Minibinder substitutions against uroporphyrinogen-III synthase

The target is uroporphyrinogen-III synthase from Geomicrobium sp. JCM 19055.

Target sequence: MIVTRSQGDVEPDPLMRVLHQKGIDAVHIPLVQQRAIHVDVTSIELERYDWIIFTSANAVKYFHDHYKATHFPSSVKVATVGKKTADVAKHYDYPVLINPEQRFTAESLYEELEPRVKKGDRVLIPNSKQSRDLLETKLTGLGARVDVHAFYETIPSTNLTRDQLSMLNNPIYPWCLRVRVR

Starting binder sequence: SFLEIAKLIQQMADTLESYKSKGKTRDEGYEAALKILEDYVKKYNASEDEVEELTDVLDVLSYRIFN

Modelled complex:
């Protein structure tokens, strides 16, 4: 039985947990992996922003890798989508002000941001190459000035061994082929 | 189970392709596929790490299908 999950996970794959409970020996194979995208952070002065919005834990992680030697401005408010994203941001001492707890969507975050974002507010959204532009579009409609920067991309796992590939009589392999071909 | 994850991924992909073929936007397709993911999360009590990985999968699928 083949189990897949992205590299760098800090907790066991849920499928691995189920397989271990059933006494099935399994090999962990991640579905996806992340690749950093270089951002010239000298052109992004954090203190000029009113908001920084993170829509994934990976966005926080790759943003922090660029700014870990930089003092985080006390004037900037942080919003996150979902509990894991907020927890990672707090781990790096970023001051999370808004985090919707009922639903982990950009739509839910927008509903909480809408009464707080003012016309002319400057918003930074560090995200992935594959991220939706929903928050950028909606916040711009409120009159905010939104800058979006991709700090990473998510790609299908490419470090599969021949043994891992030969185990791919499972249905997840077609998803990997589908994503790569496109 | 592993089969349930594979079924989930296929259902999300099929939903995204259907919305694209109907001329819907990426956001419209994404929301429909996300409801499928949310149903999976509730049914199987998926962990935060599972949700994050499957959301990354959804991001990649919707990006690829609509671009």
């Amino acid at each position: 039985m083949i189990v897949t999950r992205s590299q760098g996970d800090v907790e066991p794959d849920p499928l691995m947990r189920v397989l271990h409970q059933k006494g099935i020996d399994a090999v962990h194979i991640p579905l996806v992996q992340q690749r950093a995208i270089h951002v010239d952070v000298t052109s992004i002065e954090l203190e000029r922003y009113d908001w920084i919005i993170f829509t994934s834990a990976n966005a926080v992680k790759y943003f922090h890798d660029h700014y870990k030697a930089t003092h985080f401005p006390s004037s900037v408010k942080v919003a996150t989508v979902g509990k894991k994203t907020a927890d990672v941001a707090k781990h790096y001492d970023y001051p999370v002000l808004i985090n919707p707890e009922q639903r982990f969507t950009a739509e839910s975050l927008y509903e909480e941001l809408e009464p707080r974002v003012k016309k002319g507010d400057r918003v930074l959204i560090p995200n992935s190459k594959q991220s939706r532009d929903l928050l950028e579009t909606k916040l711009t409609g409120l009159g905010a000035r939104v800058d979006v920067h991709a700090f990473y991309e998510t790609i299908p796992s490419t470090n599969l061994t021949r043994d891992q590939l030969s185990m791919l009589n499972n249905p997840i392999y077609p998803w990997c082929l589908r994503v790569r071909v496109r | 189970s592993f089969l349930e994850i594979a079924k989930l991924i296929q259902q999300m992909a099929d939903t995204l392709e259907s919305y694209k073929s109907k001329g819907k936007t990426r956001d419209e397709g994404y929301e429909a596929a996300l409801k499928i993911l949310e149903d999976y999360v509730k049914k199987y009590n998926a962990s935060e790490d599972e949700v994050e990985e499957l959301t990354d999968v959804l991001d990649v699928l919707s990006y690829r299908i609509f671009n």

All structures here are computed rather than measured, so read every effect on binding as a prediction.

1. Problem: Could E53Y give the binder a tighter predicted hold on the target? Solution: No, a looser one. In helix 3, the binder's Glu53 packs against target Leu31 and hydrogen-bonds to its backbone. Tyrosine keeps that bond, adds another to the backbone of target Ile29, and packs against Pro30 and Val32 instead. The binder shifts, however, and its Val60 leaves target Gln130. Accommodating the ring may cost more than the new contacts return.

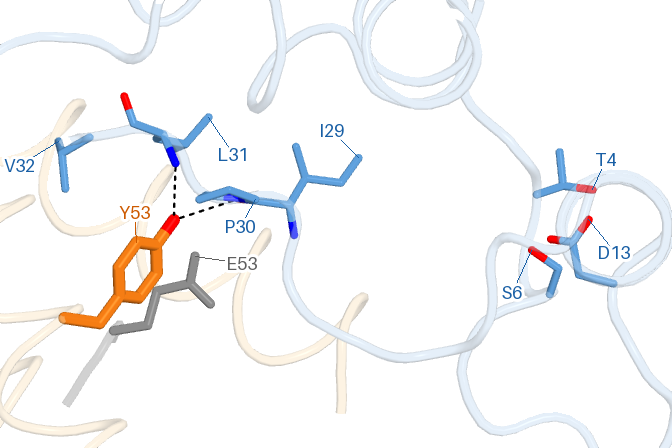
E53Y near target Ile29, Pro30, Leu31 and Val32, with the old side chain gray, the new one orange and target residues blue. In every panel, a dashed line is a polar contact in that particular model; the text goes by what most predictions agree on, which may be fewer bonds.

2. Problem: Classify the predicted effect of E31Y on binding as increased, decreased or unchanged. Solution: Greatly decreased. In helix 2, the binder's Glu31 forms a salt bridge with target Arg103 while lying near the like-charged Glu107. The mutant has no reliably modeled placement, so its contacts cannot be read. One possibility is that a bulky ring fits poorly among these charged side chains.

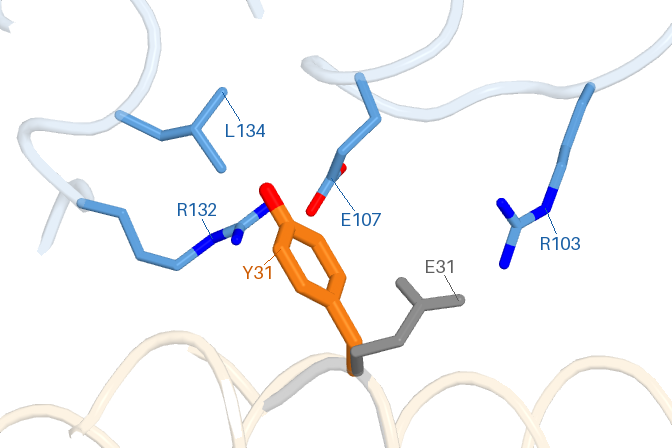
E31Y laid onto the parent's pose, with target Arg103, Glu107, Arg132 and Leu134.

3. Problem: Does A13E give better predicted affinity than the parent sequence has? Solution: No, about equal affinity. The binder's Ala13, in helix 1, has no lasting target contact. Glutamate reaches target Arg178 to form a salt bridge, and binder Gln10 hydrogen-bonds to the same arginine. Such pairings may barely repay the cost of shedding water. The substitution is not kept.

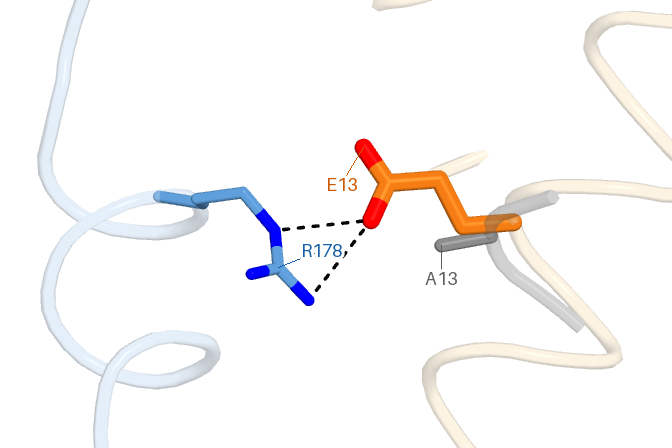
A13E beside target Arg178.

4. Problem: Could Y30K tighten the binder's modeled hold? Solution: No, the hold is far looser. The binder's Tyr30, in helix 2, lies against target Arg132. Lysine still packs there and hydrogen-bonds to the arginine's backbone, but the binder moves and its Glu31 loses the bridge to target Arg103. A flexible, positive chain is probably a poor substitute for a flat ring beside arginine.

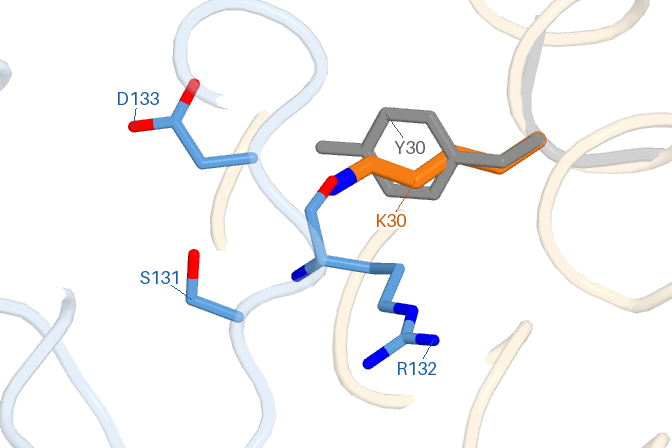
Y30K with target Ser131, Arg132 and Asp133, the old binder laid onto the new pose.

5. Problem: Is binding predicted to increase, decrease or stay unchanged with E31A? Solution: Essentially unchanged, and the parent sequence stays. Alanine makes no steady contact, giving up both the attraction to target Arg103 and the repulsion from target Glu107, which may roughly cancel. Since the salt bridge is dispensable, the decline with E31Y more likely reflects the added bulk.

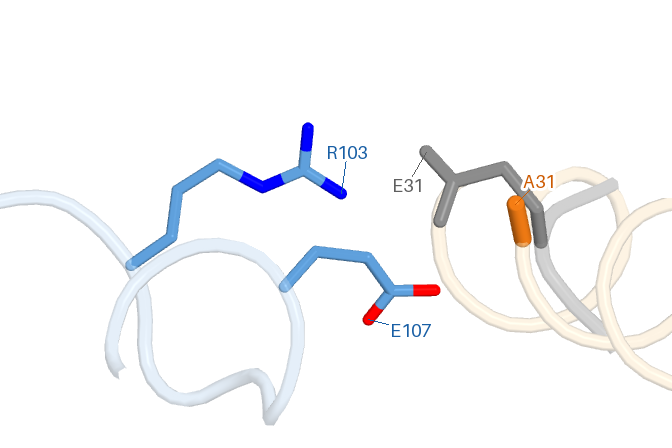
E31A near target Arg103 and Glu107.

6. Problem: Does F2N improve on the computed affinity of the parent sequence? Solution: No, the two are about equal. At the start of helix 1, the binder's Phe2 has no consistent partner. Asparagine hydrogen-bonds to the backbone of target Ile2, and binder Ala6 settles against target Ile172. These contacts appear to add little, and the substitution is left behind.

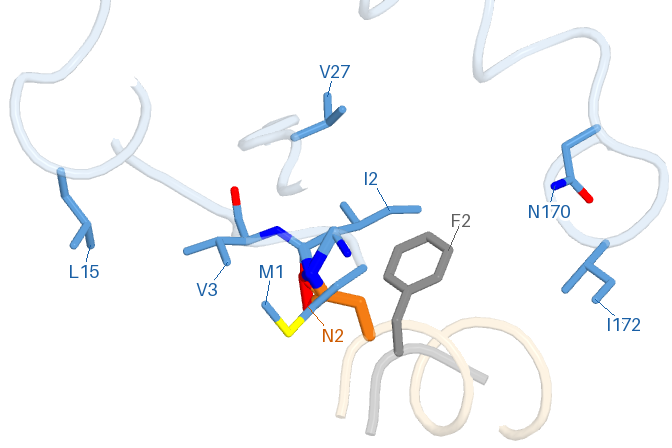
F2N with target Met1, Ile2, Val3 and Ile172 among its surroundings.

7. Problem: Could E17S give the binder a firmer predicted grip? Solution: Yes, a firmer grip. Neither glutamate nor serine at this helix 1 position touches the target steadily. The binder's placement shifts, but the contacts do not explain the gain. The E17S mutant becomes the parent sequence.

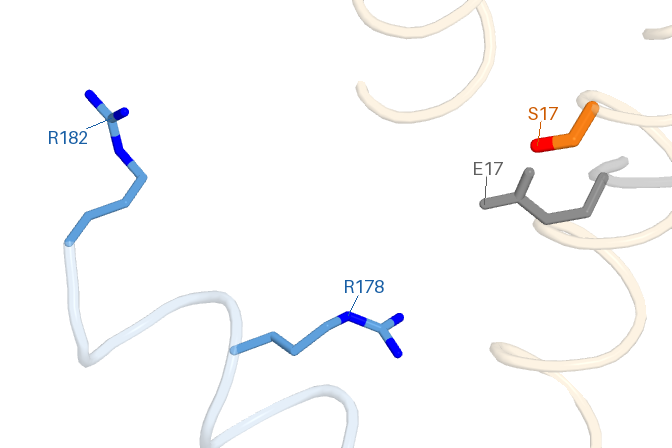
E17S with target Arg178 and Arg182.

8. Problem: Classify predicted binding after D49K as increased, decreased or unchanged. Solution: Sharply decreased. The binder's Asp49, in helix 3, forms a salt bridge with target Lys84. With lysine in its place, the complex cannot be modeled with confidence. The charge reversal plausibly turns an attraction into a repulsion.

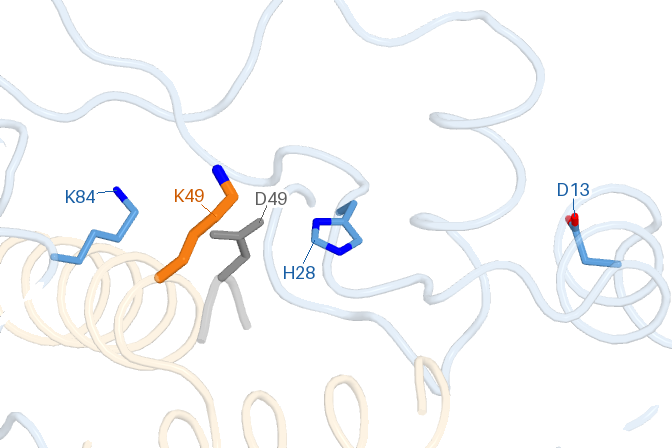
D49K with target Asp13, His28 and Lys84.

9. Problem: Does V57W give better predicted affinity than the parent sequence has? Solution: No, much poorer affinity. The binder's Val57, midway along helix 3, packs against target Leu31. Tryptophan also reaches target Val32 and Val181, but the binder is displaced and its Tyr63 loses target Lys129. This hydrophobic patch seems to suit a compact side chain, with a large ring prying the helix out of position.

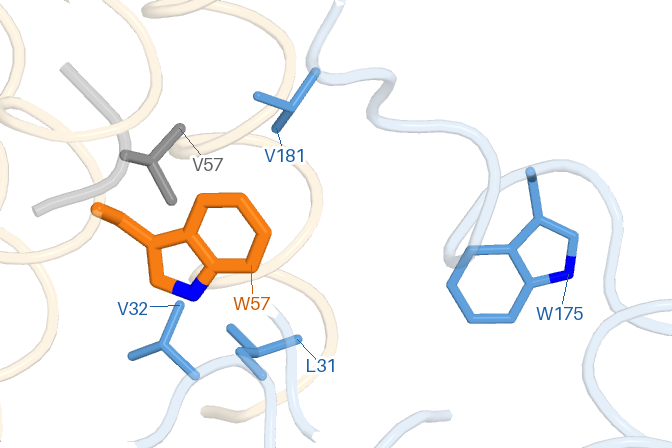
V57W among target Leu31, Val32, Trp175 and Val181.

10. Problem: Could Y63Q tighten the computed hold on the target? Solution: No, it loosens it greatly. Near the end of helix 3, the binder's Tyr63 rests on the target loop residues Lys129 and Gln130. Glutamine still packs against Gln130, but exchanges the packing on Lys129 for a hydrogen bond to its backbone. That bond evidently does not replace the ring's broad surface.

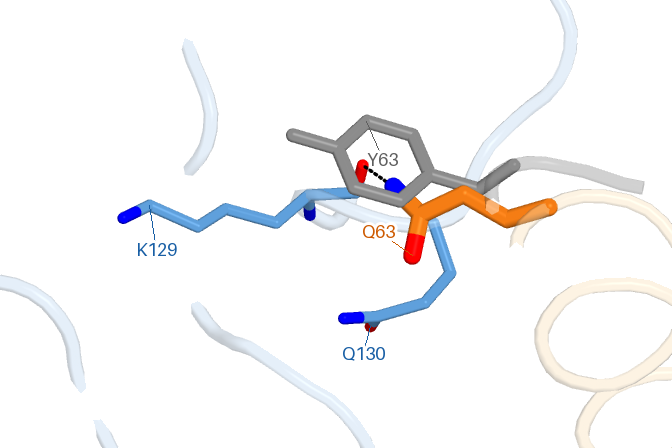
Y63Q beside target Lys129 and Gln130.

11. Problem: Is predicted binding increased, decreased or unchanged by D56N? Solution: Greatly decreased. The binder's Asp56, in helix 3, hydrogen-bonds to Gln34 on a target strand. Asparagine only grazes target Val32, Gln34, Asn58 and Thr154, and binder Glu38 loses its salt bridge to target Arg103. As the two side chains are similar in size, the site probably prefers a carboxylate, the stronger hydrogen-bond acceptor.

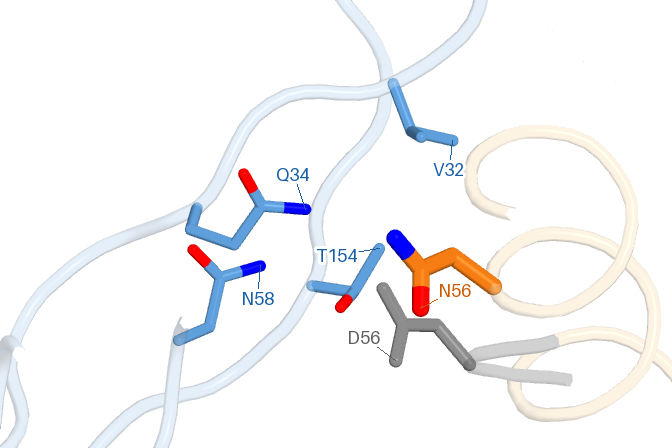
D56N with target Val32, Gln34, Asn58 and Thr154.

12. Problem: Does L54G raise the modeled affinity above that of the parent sequence? Solution: No, affinity is far poorer. The binder's Leu54 only brushes target Leu31, yet the glycine mutant finds no dependable placement. So light a contact hardly accounts for this. Glycine may instead destabilize helix 3 or remove packing within the binder.

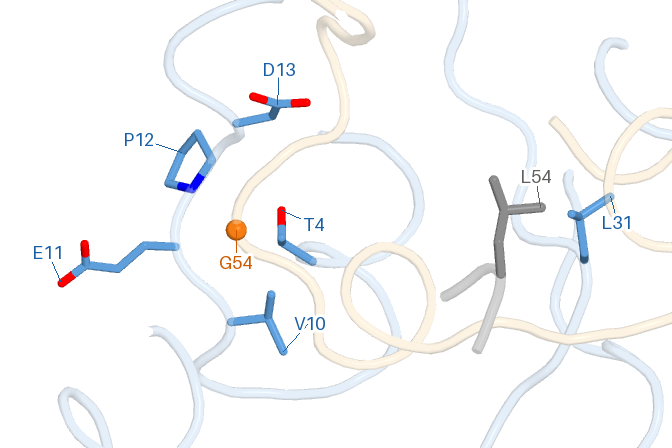
L54G laid onto the parent's pose, with target Pro12, Asp13 and Leu31 among the residues drawn.

13. Problem: Could D56E give the binder a tighter predicted hold? Solution: Yes, a tighter hold. Where the binder's Asp56 bonds to target Gln34, glutamate hydrogen-bonds to target Asn58, Tyr152 and Thr154 and packs against Tyr152. Binder Gln10 also meets target Tyr173. Together with D56N, this suggests that the site wants a negative charge and rewards longer reach. The mutant, now E17S+D56E, becomes the parent sequence.

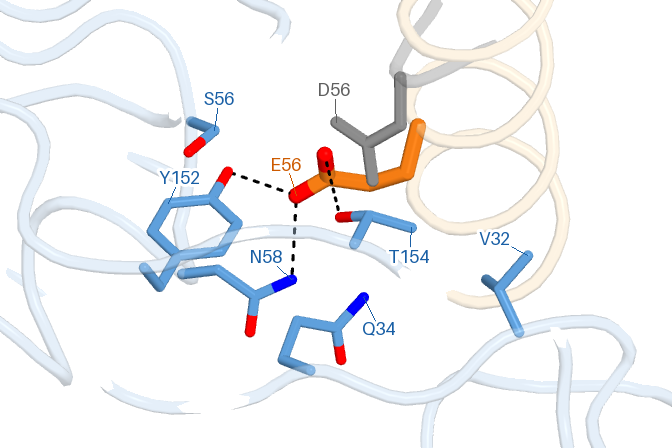
D56E with target Gln34, Asn58, Tyr152 and Thr154.

14. Problem: Classify the computed effect of Y30E on binding as increased, decreased or unchanged. Solution: Greatly decreased. Glutamate preserves the packing of binder Tyr30 on target Arg132 and adds a salt bridge to it. But the binder shifts, its Ile9 leaves target Leu31, and its Arg64 approaches the like-charged target Arg180. Since either charge fares badly at position 30, the aromatic ring is probably what matters.

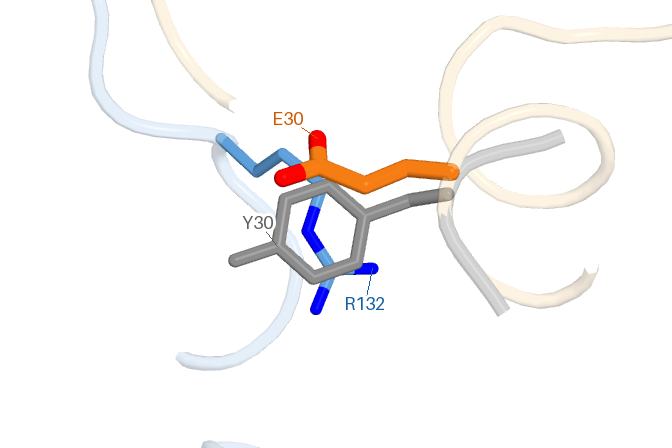
Y30E beside target Arg132.

15. Problem: Does Y63F give better predicted affinity than the parent sequence has? Solution: No, about equal affinity, so tyrosine stays. Phenylalanine keeps the packing of binder Tyr63 on target Gln130 but loses that on Lys129. Compared with Y63Q, this points to the ring as the important feature, with the hydroxyl and the Lys129 contact contributing little.

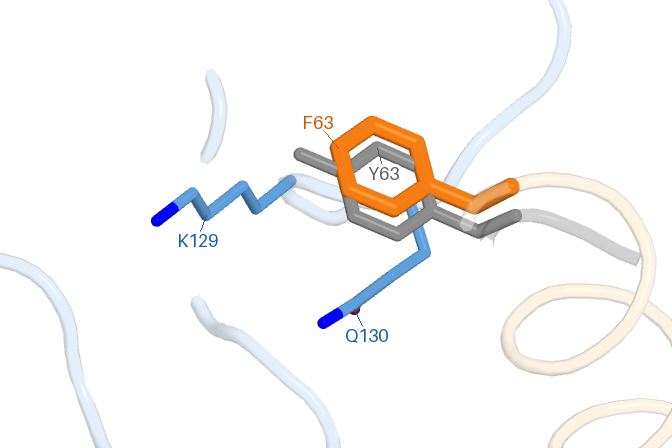
Y63F beside target Lys129 and Gln130.

16. Problem: Could D27N strengthen the binder's predicted grip? Solution: No, the grip is weaker. In helix 2, the binder's Asp27 forms a salt bridge with target Arg132 and packs against Leu134, despite the nearby acidic Glu107 and Asp133. Asparagine removes those repulsions and hydrogen-bonds to target Arg132 and Asp133, but surrenders the bridge and the packing. What is lost apparently outweighs the relief.

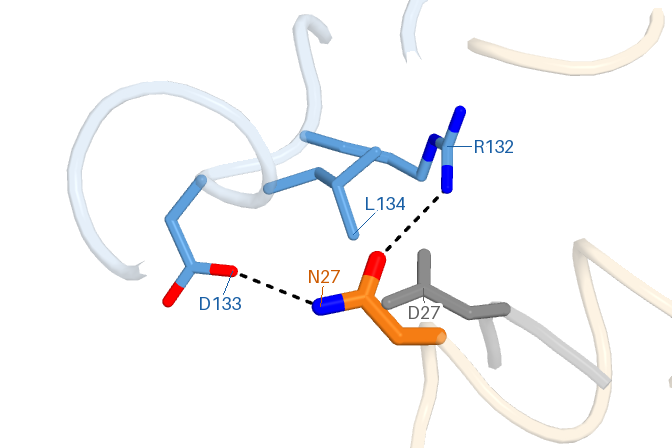
D27N with target Arg132, Asp133 and Leu134.

The best design overall is E17S+D56E, which is predicted to bind far better than the starting binder.

Final binder sequence: SFLEIAKLIQQMADTLSSYKSKGKTRDEGYEAALKILEDYVKKYNASEDEVEELTEVLDVLSYRIFN

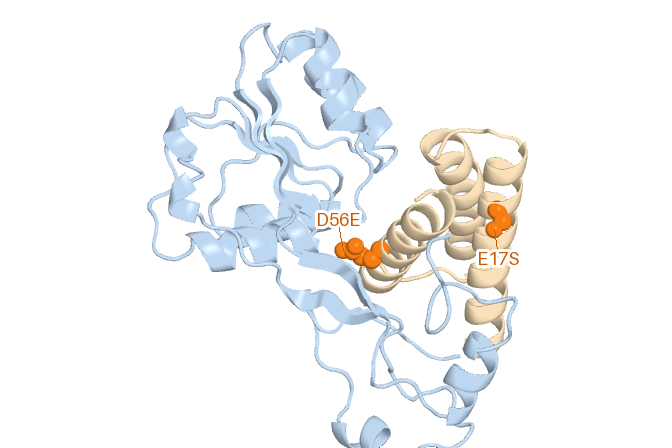
The whole final complex, with the target pale blue, the binder pale orange and the side chains that differ from the start as orange spheres.

The predictions favor a binder anchored through helices 2 and 3. On helix 2, they favor aromatic Tyr30 and acidic Asp27 against target Arg132, while position 31 accepts glutamate or alanine. On helix 3, they favor acidic Asp49 facing target Lys84, Glu53 at the backbone of target Leu31, compact Val57 on the same leucine, and an aromatic ring at position 63 against target Gln130. Position 56 does best with glutamate, which reaches target Asn58, Tyr152 and Thr154. Helix 1 adds packing on target Leu31 and Trp175, and its Ser17 is favored for reasons the contacts leave open.

The predictions weigh against large rings at binder positions 31, 53 and 57, charged or polar chains in place of the rings at 30 and 63, amides at 27 and 56, lysine at 49 and glycine at 54. An added salt bridge or hydrogen bond does not by itself improve predicted binding, especially when existing packing is lost along the way.